A minibinder for 4-hydroxybenzoyl-CoA thioesterase

The target was 4-hydroxybenzoyl-CoA thioesterase from Alphaproteobacteria. The site addressed by the binder combined the end of a helix and the loop after it with a strand near the target's C terminus. All structures and binding effects described here were computed, and none was measured.

Target sequence: MLKLTREIRIEWGHCDPARIVYNPNYYHWMEGGLLELFFAAGHDMAPIMKKDEAFRGTPLVRGDAVFKAPARLGDLIVHYITVSRWGRTSFDVAHHFTLGDTTLLEATQTRVWARAHPENPNGIIPVEIPENVKAALSSDISIHQSLHQETVHNPV

Starting binder, 65 residues: MLEKVEEILKTAESESQAIFLIMVLASKSKDEEEREELMKILNSLSRKYYKEKGLPYKKLEVELN

Computed backbone of the complex, before any changes:
Amino acid sequence: MLKLTREIRIEWGHCDPARIVYNPNYYHWMEGGLLELFFAAGHDMAPIMKKDEAFRGTPLVRGDAVFKAPARLGDLIVHYITVSRWGRTSFDVAHHFTLGDTTLLEATQTRVWARAHPENPNGIIPVEIPENVKAALSSDISIHQSLHQETVHNPV
Amino acid sequence: MLEKVEEILKTAESESQAIFLIMVLASKSKDEEEREELMKILNSLSRKYYKEKGLPYKKLEVELN
């Protein structure tokens, strides 16, 4: 399976007043991380949606999360993302967030490959996941995205 | 190996597909110098892509399995 890891620096805007990560930010990162996993698999969702007006992305159907430890202002955390299960129209995405050797959060999200309903364009329907999409995301490649640190003395 | 990269750049359906296919080449290369060159090309394309989209650039590293 294609595995993506992402570095995330915890900043003021991520935190509650106690300087602990506000939990909705983990869901923001899970959404962004999934889009980057698809991009890394050669399936950038934005162009796909432009070319196929009936495509409705990969809606979240259900998920669980186990919050094991807090992250704090200034932490460098790592987000791990991979597809963990293929169904015909659905798939599971495994998410894991760490600070060093400490697990912060483990989550599984079930999503569907969705299109506009054939009789009601305002509705959506799960459809069969394309084989080329499954093949790319099933590649045995591990990708690490590191933060590109800019110097305090910025180049002009 | 440059011939394969040139063919990918010529025939890929999208920038993300080109990046993915070059990544596959780098993951299969057993020659460290060749893999480093492929990764330089990959990160150059990725940097250009993120810049064009107005997104923060992140450096990519690929691990052999």
């Amino acid at each position: 399976m294609l595995k993506l890891t992402r570095e995330i620096r915890i900043e003021w805007g991520h935190c509650d007043p106690a300087r602990i990560v506000y939990n909705p930010n983990y869901y923001h990162w899970m959404e962004g991380g999934l889009l980057e996993l698809f991009f890394a698999a050669g399936h950038d969702m934005a162009p796909i949606m432009k070319k196929d007006e009936a495509f409705r992305g990969t809606p979240l159907v259900r998920g669980d999360a186990v919050f094991k430890a807090p992250a704090r202002l200034g932490d460098l955390i790592v987000h791990y993302i991979t597809v963990s299960r293929w169904g015909r129209t659905s798939f599971d995405v495994a998410h894991h967030f760490t600070l060093g050797d400490t697990t912060l959060l483990e989550a599984t999200q079930t999503r569907v490959w969705a299109r506009a309903h054939p009789e009601n364009p305002n509705g959506i329907i799960p459809v069969e996941i394309p084989e080329n999409v499954k093949a790319a995301l099933s590649s045995d490649i591990s990708i690490h995205q590191s933060l590109h640190q800019e110097t305090v003395h910025n180049p002009v | 190996m440059l011939e394969k990269v040139e063919e990918i750049l010529k025939t890929a359906e999208s920038e993300s597909q080109a990046i993915f296919l070059i990544m596959v080449l780098a993951s299969k290369s057993k020659d460290e110098e060749e893999r480093e060159e492929l990764m330089k090309i990959l990160n150059s394309l990725s940097r250009k892509y993120y810049k064009e989209k107005g997104l923060p650039y992140k450096k990519l590293e690929v691990e052999l399995n």

In the starting model, S16 and F20 on the binder's second helix and Y49 on its third gathered around the target stretch from F39 to D44. Binder M23, V24 and S27 lay against target I141, while the binder's tail ran beside the target strand, making backbone hydrogen bonds with S142, H144 and S146. Each design was made from, and compared with, the best one so far, called the reference.

The first design, R47G, showed essentially unchanged predicted binding. The arginine, on the binder's third helix, had only grazed target H148, and glycine made no lasting contact. So marginal a contact apparently contributed little, and the starting binder remained the reference.

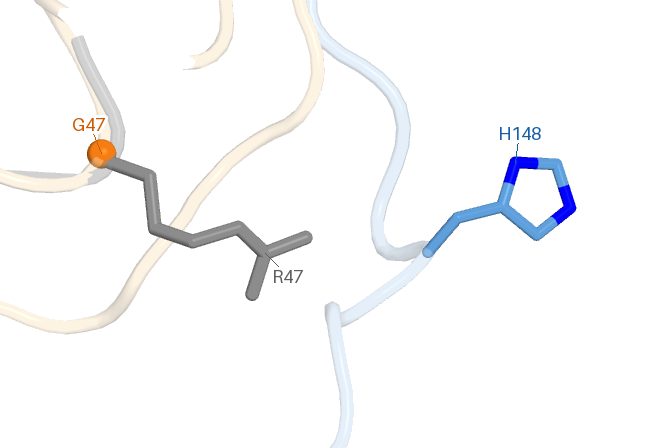
Binder swap R47G near target H148, with the old side chain in gray, the new one in orange and target residues in blue. These views use one predicted model apiece and draw its polar contacts as dashes; the discussion ignores those that don't recur across predictions.

After Y50F, also on the third helix, the predicted affinity was about the same. Tyrosine had brushed target E36, F39 and Q145. Without the hydroxyl, the ring settled against F39, and binder L60 picked up target I143. This added nonpolar contact brought no clear benefit, and the swap was not kept.

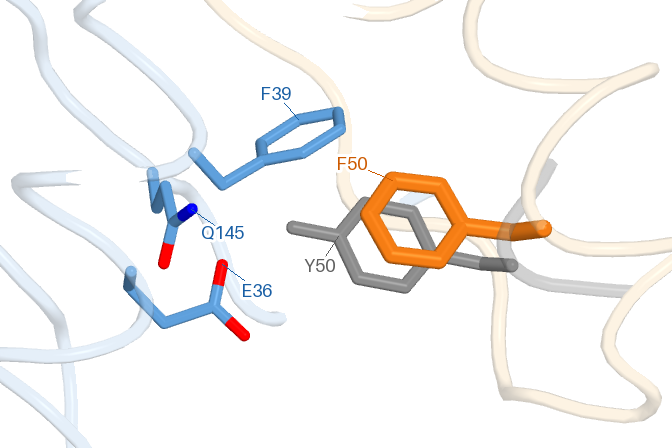
Binder swap Y50F with target E36, F39 and Q145.

One would expect the K10A variant to bind about as tightly as the reference. Position 10 lay on the binder's first helix, where neither lysine nor alanine held a contact with the target, so removing the charge had little to disturb. Lysine stayed.

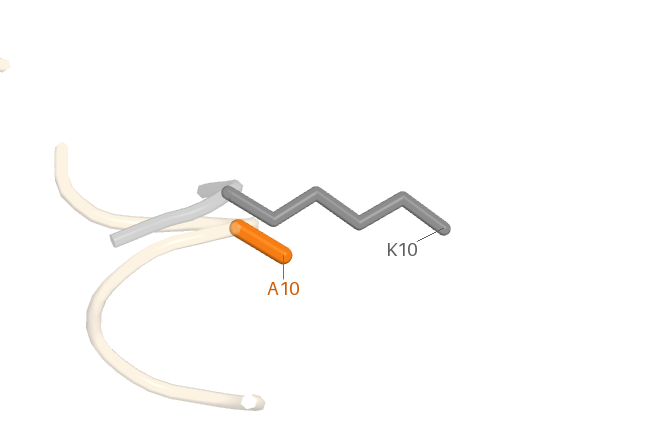
Binder swap K10A, with no target residue near enough to draw.

F20L counted as a loser for predicted binding. From the second helix, phenylalanine had rested against target A41, G42 and A136. The leucine variant could not be placed reliably on the target, so its contacts were unknown. A plausible reading is that such small target residues form a shallow surface, which a broad ring covers better than a smaller, branched side chain. F20 was retained.

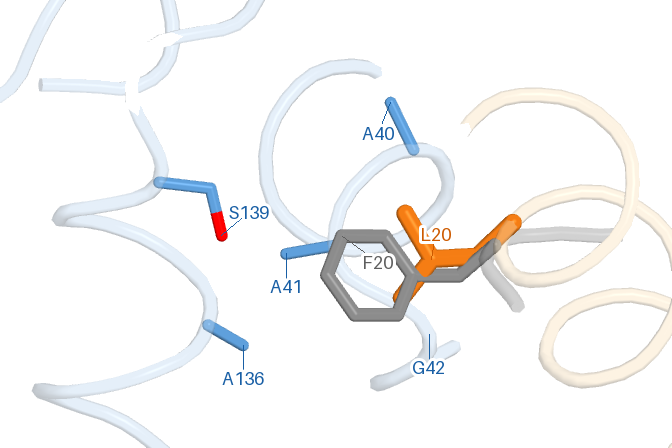
Binder swap F20L with target A40, A41, G42, A136 and S139.

Versus the reference, Y50K was predicted to bind better. Where tyrosine had made only glancing contacts, lysine formed a salt bridge with target E36 and leaned on F39. Lysine seems suited to this spot because its hydrocarbon stem can lie against a ring while its charged tip meets a carboxylate. Elsewhere, binder Y49, K58 and L60 gained packing against target D44, L147 and I143, respectively, although binder K59 lost its backbone hydrogen bond to target S146. This design became the reference.

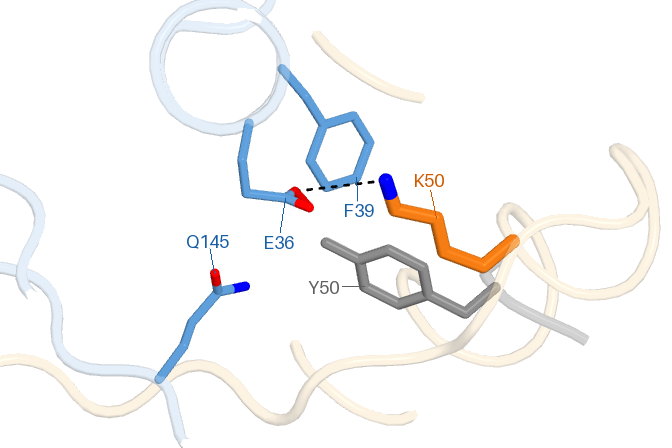
Binder swap Y50K with target E36, F39 and Q145.

Relative to that reference, K58Y made the modelled interaction stronger. This tail lysine had lain against target Q145 and L147, whereas tyrosine touched Q145 alone. However, binder K59 regained its backbone bond to target S146, and binder E63 packed against target S142. The benefit may therefore have come from better seating of the tail as a whole. K58Y was carried forward alongside Y50K.

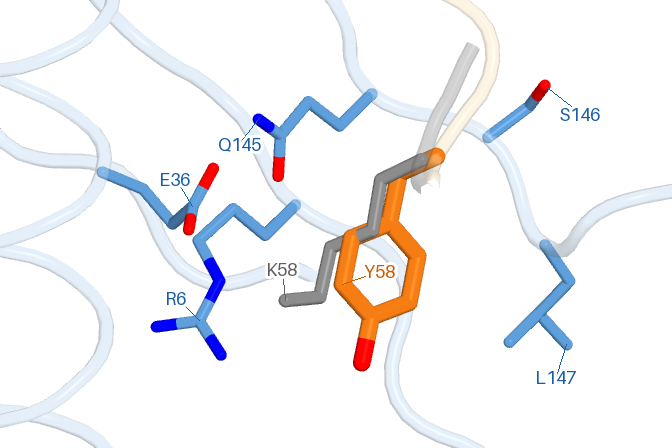
Binder swap K58Y with target R6, E36, Q145, S146 and L147.

The K50Y+E63V variant showed far poorer predicted binding. Tyrosine at position 50 made hydrogen bonds to target E36 and Q145 in place of the salt bridge and the F39 contact. In the tail, valine preserved both the backbone bond and the packing that glutamate had made with target S142. Binder S16 gained a hydrogen bond to the backbone of target D44, but binder Y49 and L60 lost their packing with target D44 and I143. Losing the salt bridge was a likely contributor, given the earlier Y50K result, but a cost from E63V could not be excluded. Neither swap was kept.

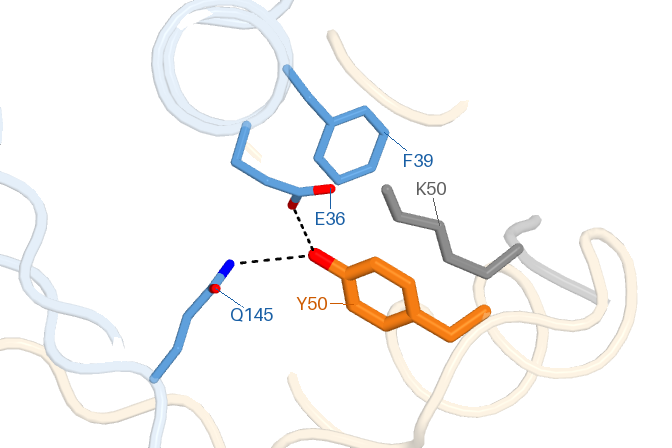
Binder swap K50Y with target E36, F39 and Q145.

After K59P+L60F, the predicted affinity was much higher. Leucine in the tail had reached target I143 and Q145; phenylalanine kept these and added E36, F39 and A40, spanning the target's strand and helix. Proline, which lacks a backbone amide hydrogen, gave up the bond to target S146 and only skimmed H144 and Q145. Binder F20 also gained target A40, and binder Y58 made a backbone hydrogen bond to target Q145. The larger ring probably filled the space between helix and strand, and proline may have stiffened the tail, but their contributions were not separated. Both entered the reference.

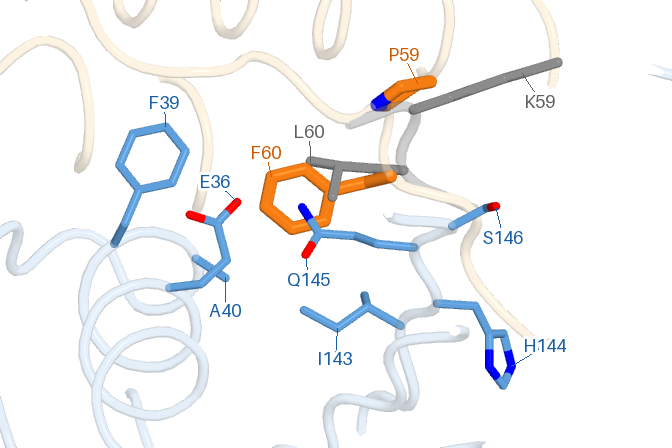
Binder swaps K59P+L60F with target E36, F39, A40 and I143 through S146.

One would expect the L42A variant to bind more tightly than the reference. Neither side chain at this third-helix position made a lasting target contact. Binder F20 gained target L2 and binder N65 bonded to the backbone of target D140, while binder M23 and V24 lost touch with target I141. A smaller residue may have let the helices settle differently, though the contacts offered no clear explanation. L42A was carried forward.

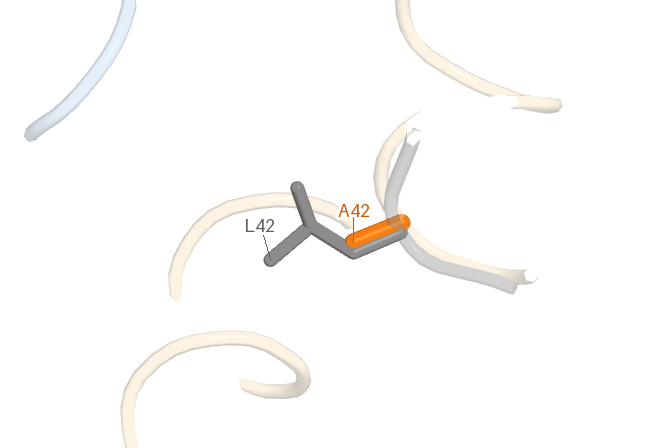
Binder swap L42A, with no target residue close enough to show.

Q17H+K50Y counted as a heavy loser for predicted binding. On the second helix, histidine grazed target G42 just as glutamine had. Tyrosine at position 50 kept contact with target F39 this time, but again offered E36 a hydrogen bond in place of a salt bridge. Binder I19, M23 and Y58 also lost their packing against target F39, A40 and Q145, respectively. The result fitted a preference for positive charge at position 50, although Q17H may have shared the blame. Both swaps were dropped.

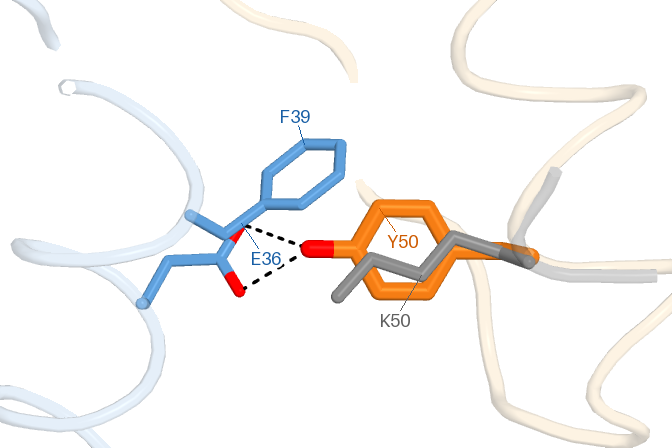
Binder swap K50Y with target E36 and F39.

Versus the reference, S16R+N65V was predicted to bind far worse. Serine on the second helix had nestled against target F39 and G42 and hydrogen-bonded to the G42 backbone. Arginine touched both and reached D44, but lacked that bond. At the binder's C terminus, valine likewise lost asparagine's bond to the backbone of target D140, leaving only faint contact with D140 and I141. Binder I19, F20 and S27 shed contacts too. Either lost bond could have mattered, and the reference was unchanged.

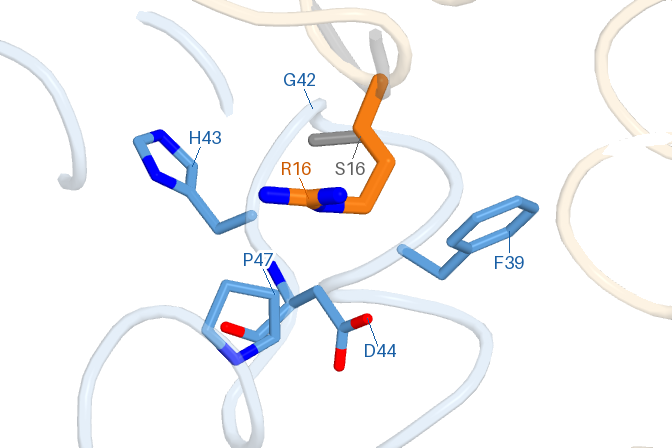
Binder swap S16R with target F39, G42, H43, D44 and P47.

Relative to the reference, M23E made the predicted interaction much weaker. Methionine had extended from the second helix to target A40 and I143, both nonpolar. No trustworthy bound arrangement emerged for the variant. Presumably a carboxylate here would have had to shed water without finding a compensating partner. Methionine stayed.

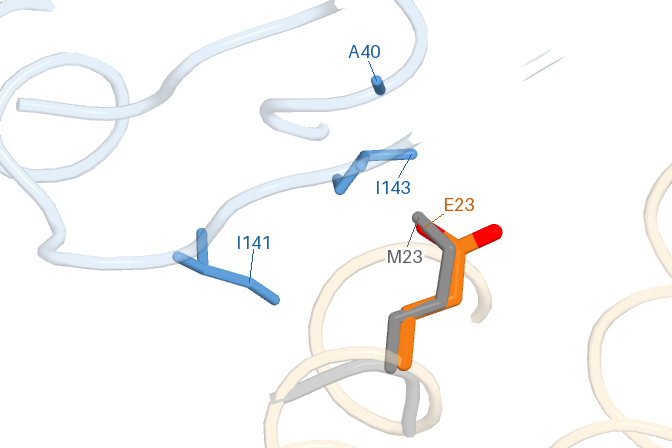
Binder swap M23E, laid onto the earlier design's pose, with target A40, I141 and I143.

The E61T variant showed about the same predicted binding. Glutamate and threonine at this tail position both formed a backbone-to-backbone hydrogen bond with target H144. Such a bond does not use the side chain, which probably explains the tolerance. The swap was not adopted.

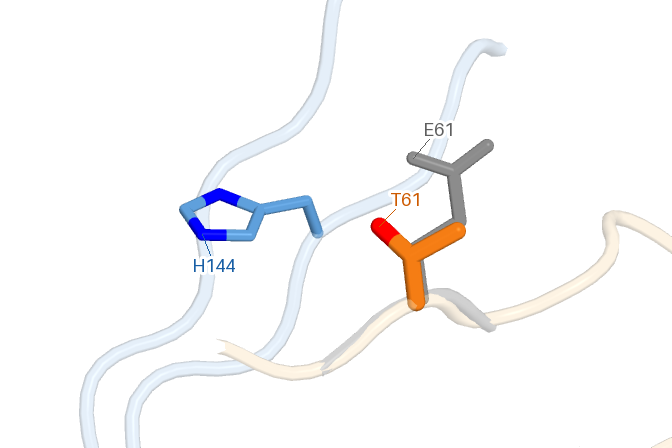
Binder swap E61T with target H144.

After F20S, the computed affinity was lower. In the reference, the ring covered target L2, A40, A41, A136 and S139. Serine hydrogen-bonded to the backbones of A40 and A41 but packed only against A41. Together with F20L, this suggested that broad coverage mattered here and that new polar bonds could not replace it. F20 was again retained.

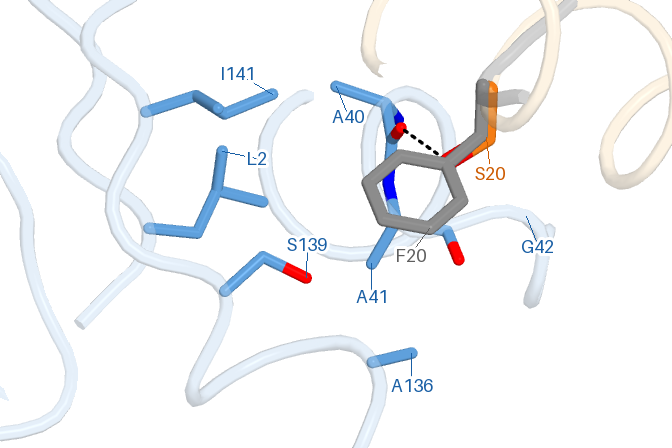
Binder swap F20S with target L2, A40, A41, G42, A136, S139 and I141.

One would expect the M39Q variant to bind far more weakly than the reference. Neither residue at this position on the binder's third helix contacted the target steadily. Binder V24 gained target I141 and binder F20 lost target L2, shifts too modest to explain the result. Methionine may have supported the binder's own fold in a way that polar glutamine could not. The swap was rejected.

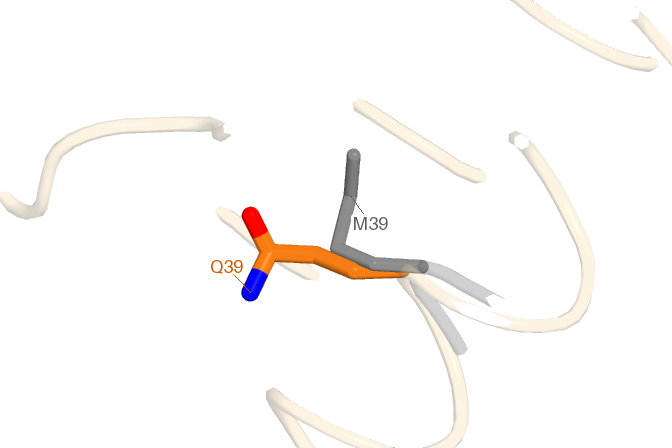
Binder swap M39Q, with no target residue within drawing range.

V24R counted as neutral for predicted binding. Valine on the second helix had lightly touched target I141, and the longer arginine lay against it. Binder F20 also gained I141 but lost target L2, while binder S27 let go of I141. These exchanges seemed to cancel, and valine stayed.

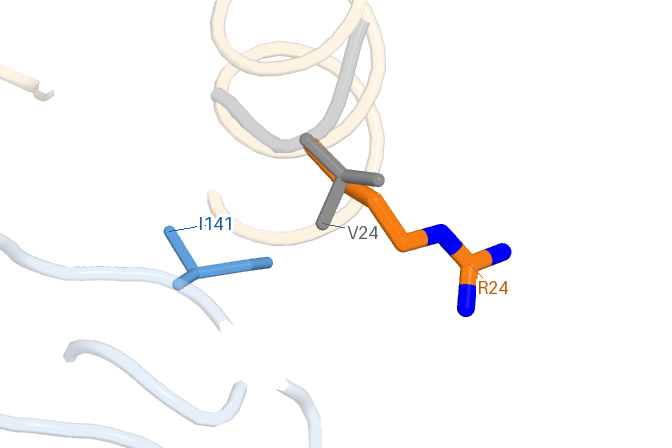
Binder swap V24R with target I141.

Versus the reference, S16K was predicted to bind far worse. Lysine spread over target F39, G42, H43 and D44 but forfeited serine's hydrogen bond to the G42 backbone. Binder I19, F20 and Y49 lost packing against target F39, L2 and D44, respectively. As with arginine, a long, positive side chain seemed to unsettle its neighbours where a small hydroxyl had fitted, and here no second swap clouded the comparison. Serine was kept.

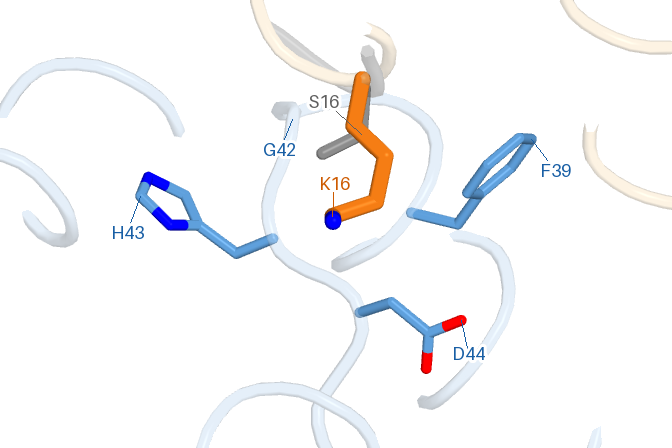
Binder swap S16K with target F39, G42, H43 and D44.

The best design overall was L42A+Y50K+K58Y+K59P+L60F. It was predicted to bind far better than the starting binder, and its interface was modelled with confidence.

Final sequence: MLEKVEEILKTAESESQAIFLIMVLASKSKDEEEREELMKIANSLSRKYKKEKGLPYYPFEVELN

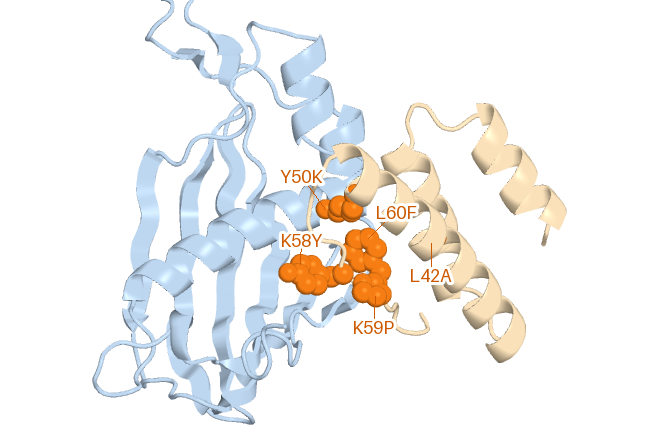
The whole final complex, with the target in pale blue, the binder in pale orange and the side chains that differ from the start as orange spheres.

For this target, the predictions favored a binder that gripped the helix end and the strand together. On the binder's second helix, that meant a small hydrogen-bonding serine at position 16 for the backbone of target G42, an aromatic ring at 20 for the surface around target A41 and A136, and a nonpolar side chain at 23 for target A40 and I143. On the third helix, lysine at 50 was preferred beside target E36 and F39, with Y49, never varied, bonding to target D44. In the tail, the predictions favored tyrosine at 58 and the pairing of proline at 59 with phenylalanine at 60, followed by backbone bonds to target H144 and S142. Away from direct contact, they preferred alanine to leucine at binder position 42 and methionine to glutamine at 39. They argued against long, positive side chains at 16, smaller residues at 20, negative charge at 23, and trading the salt bridge at 50 for a neutral ring.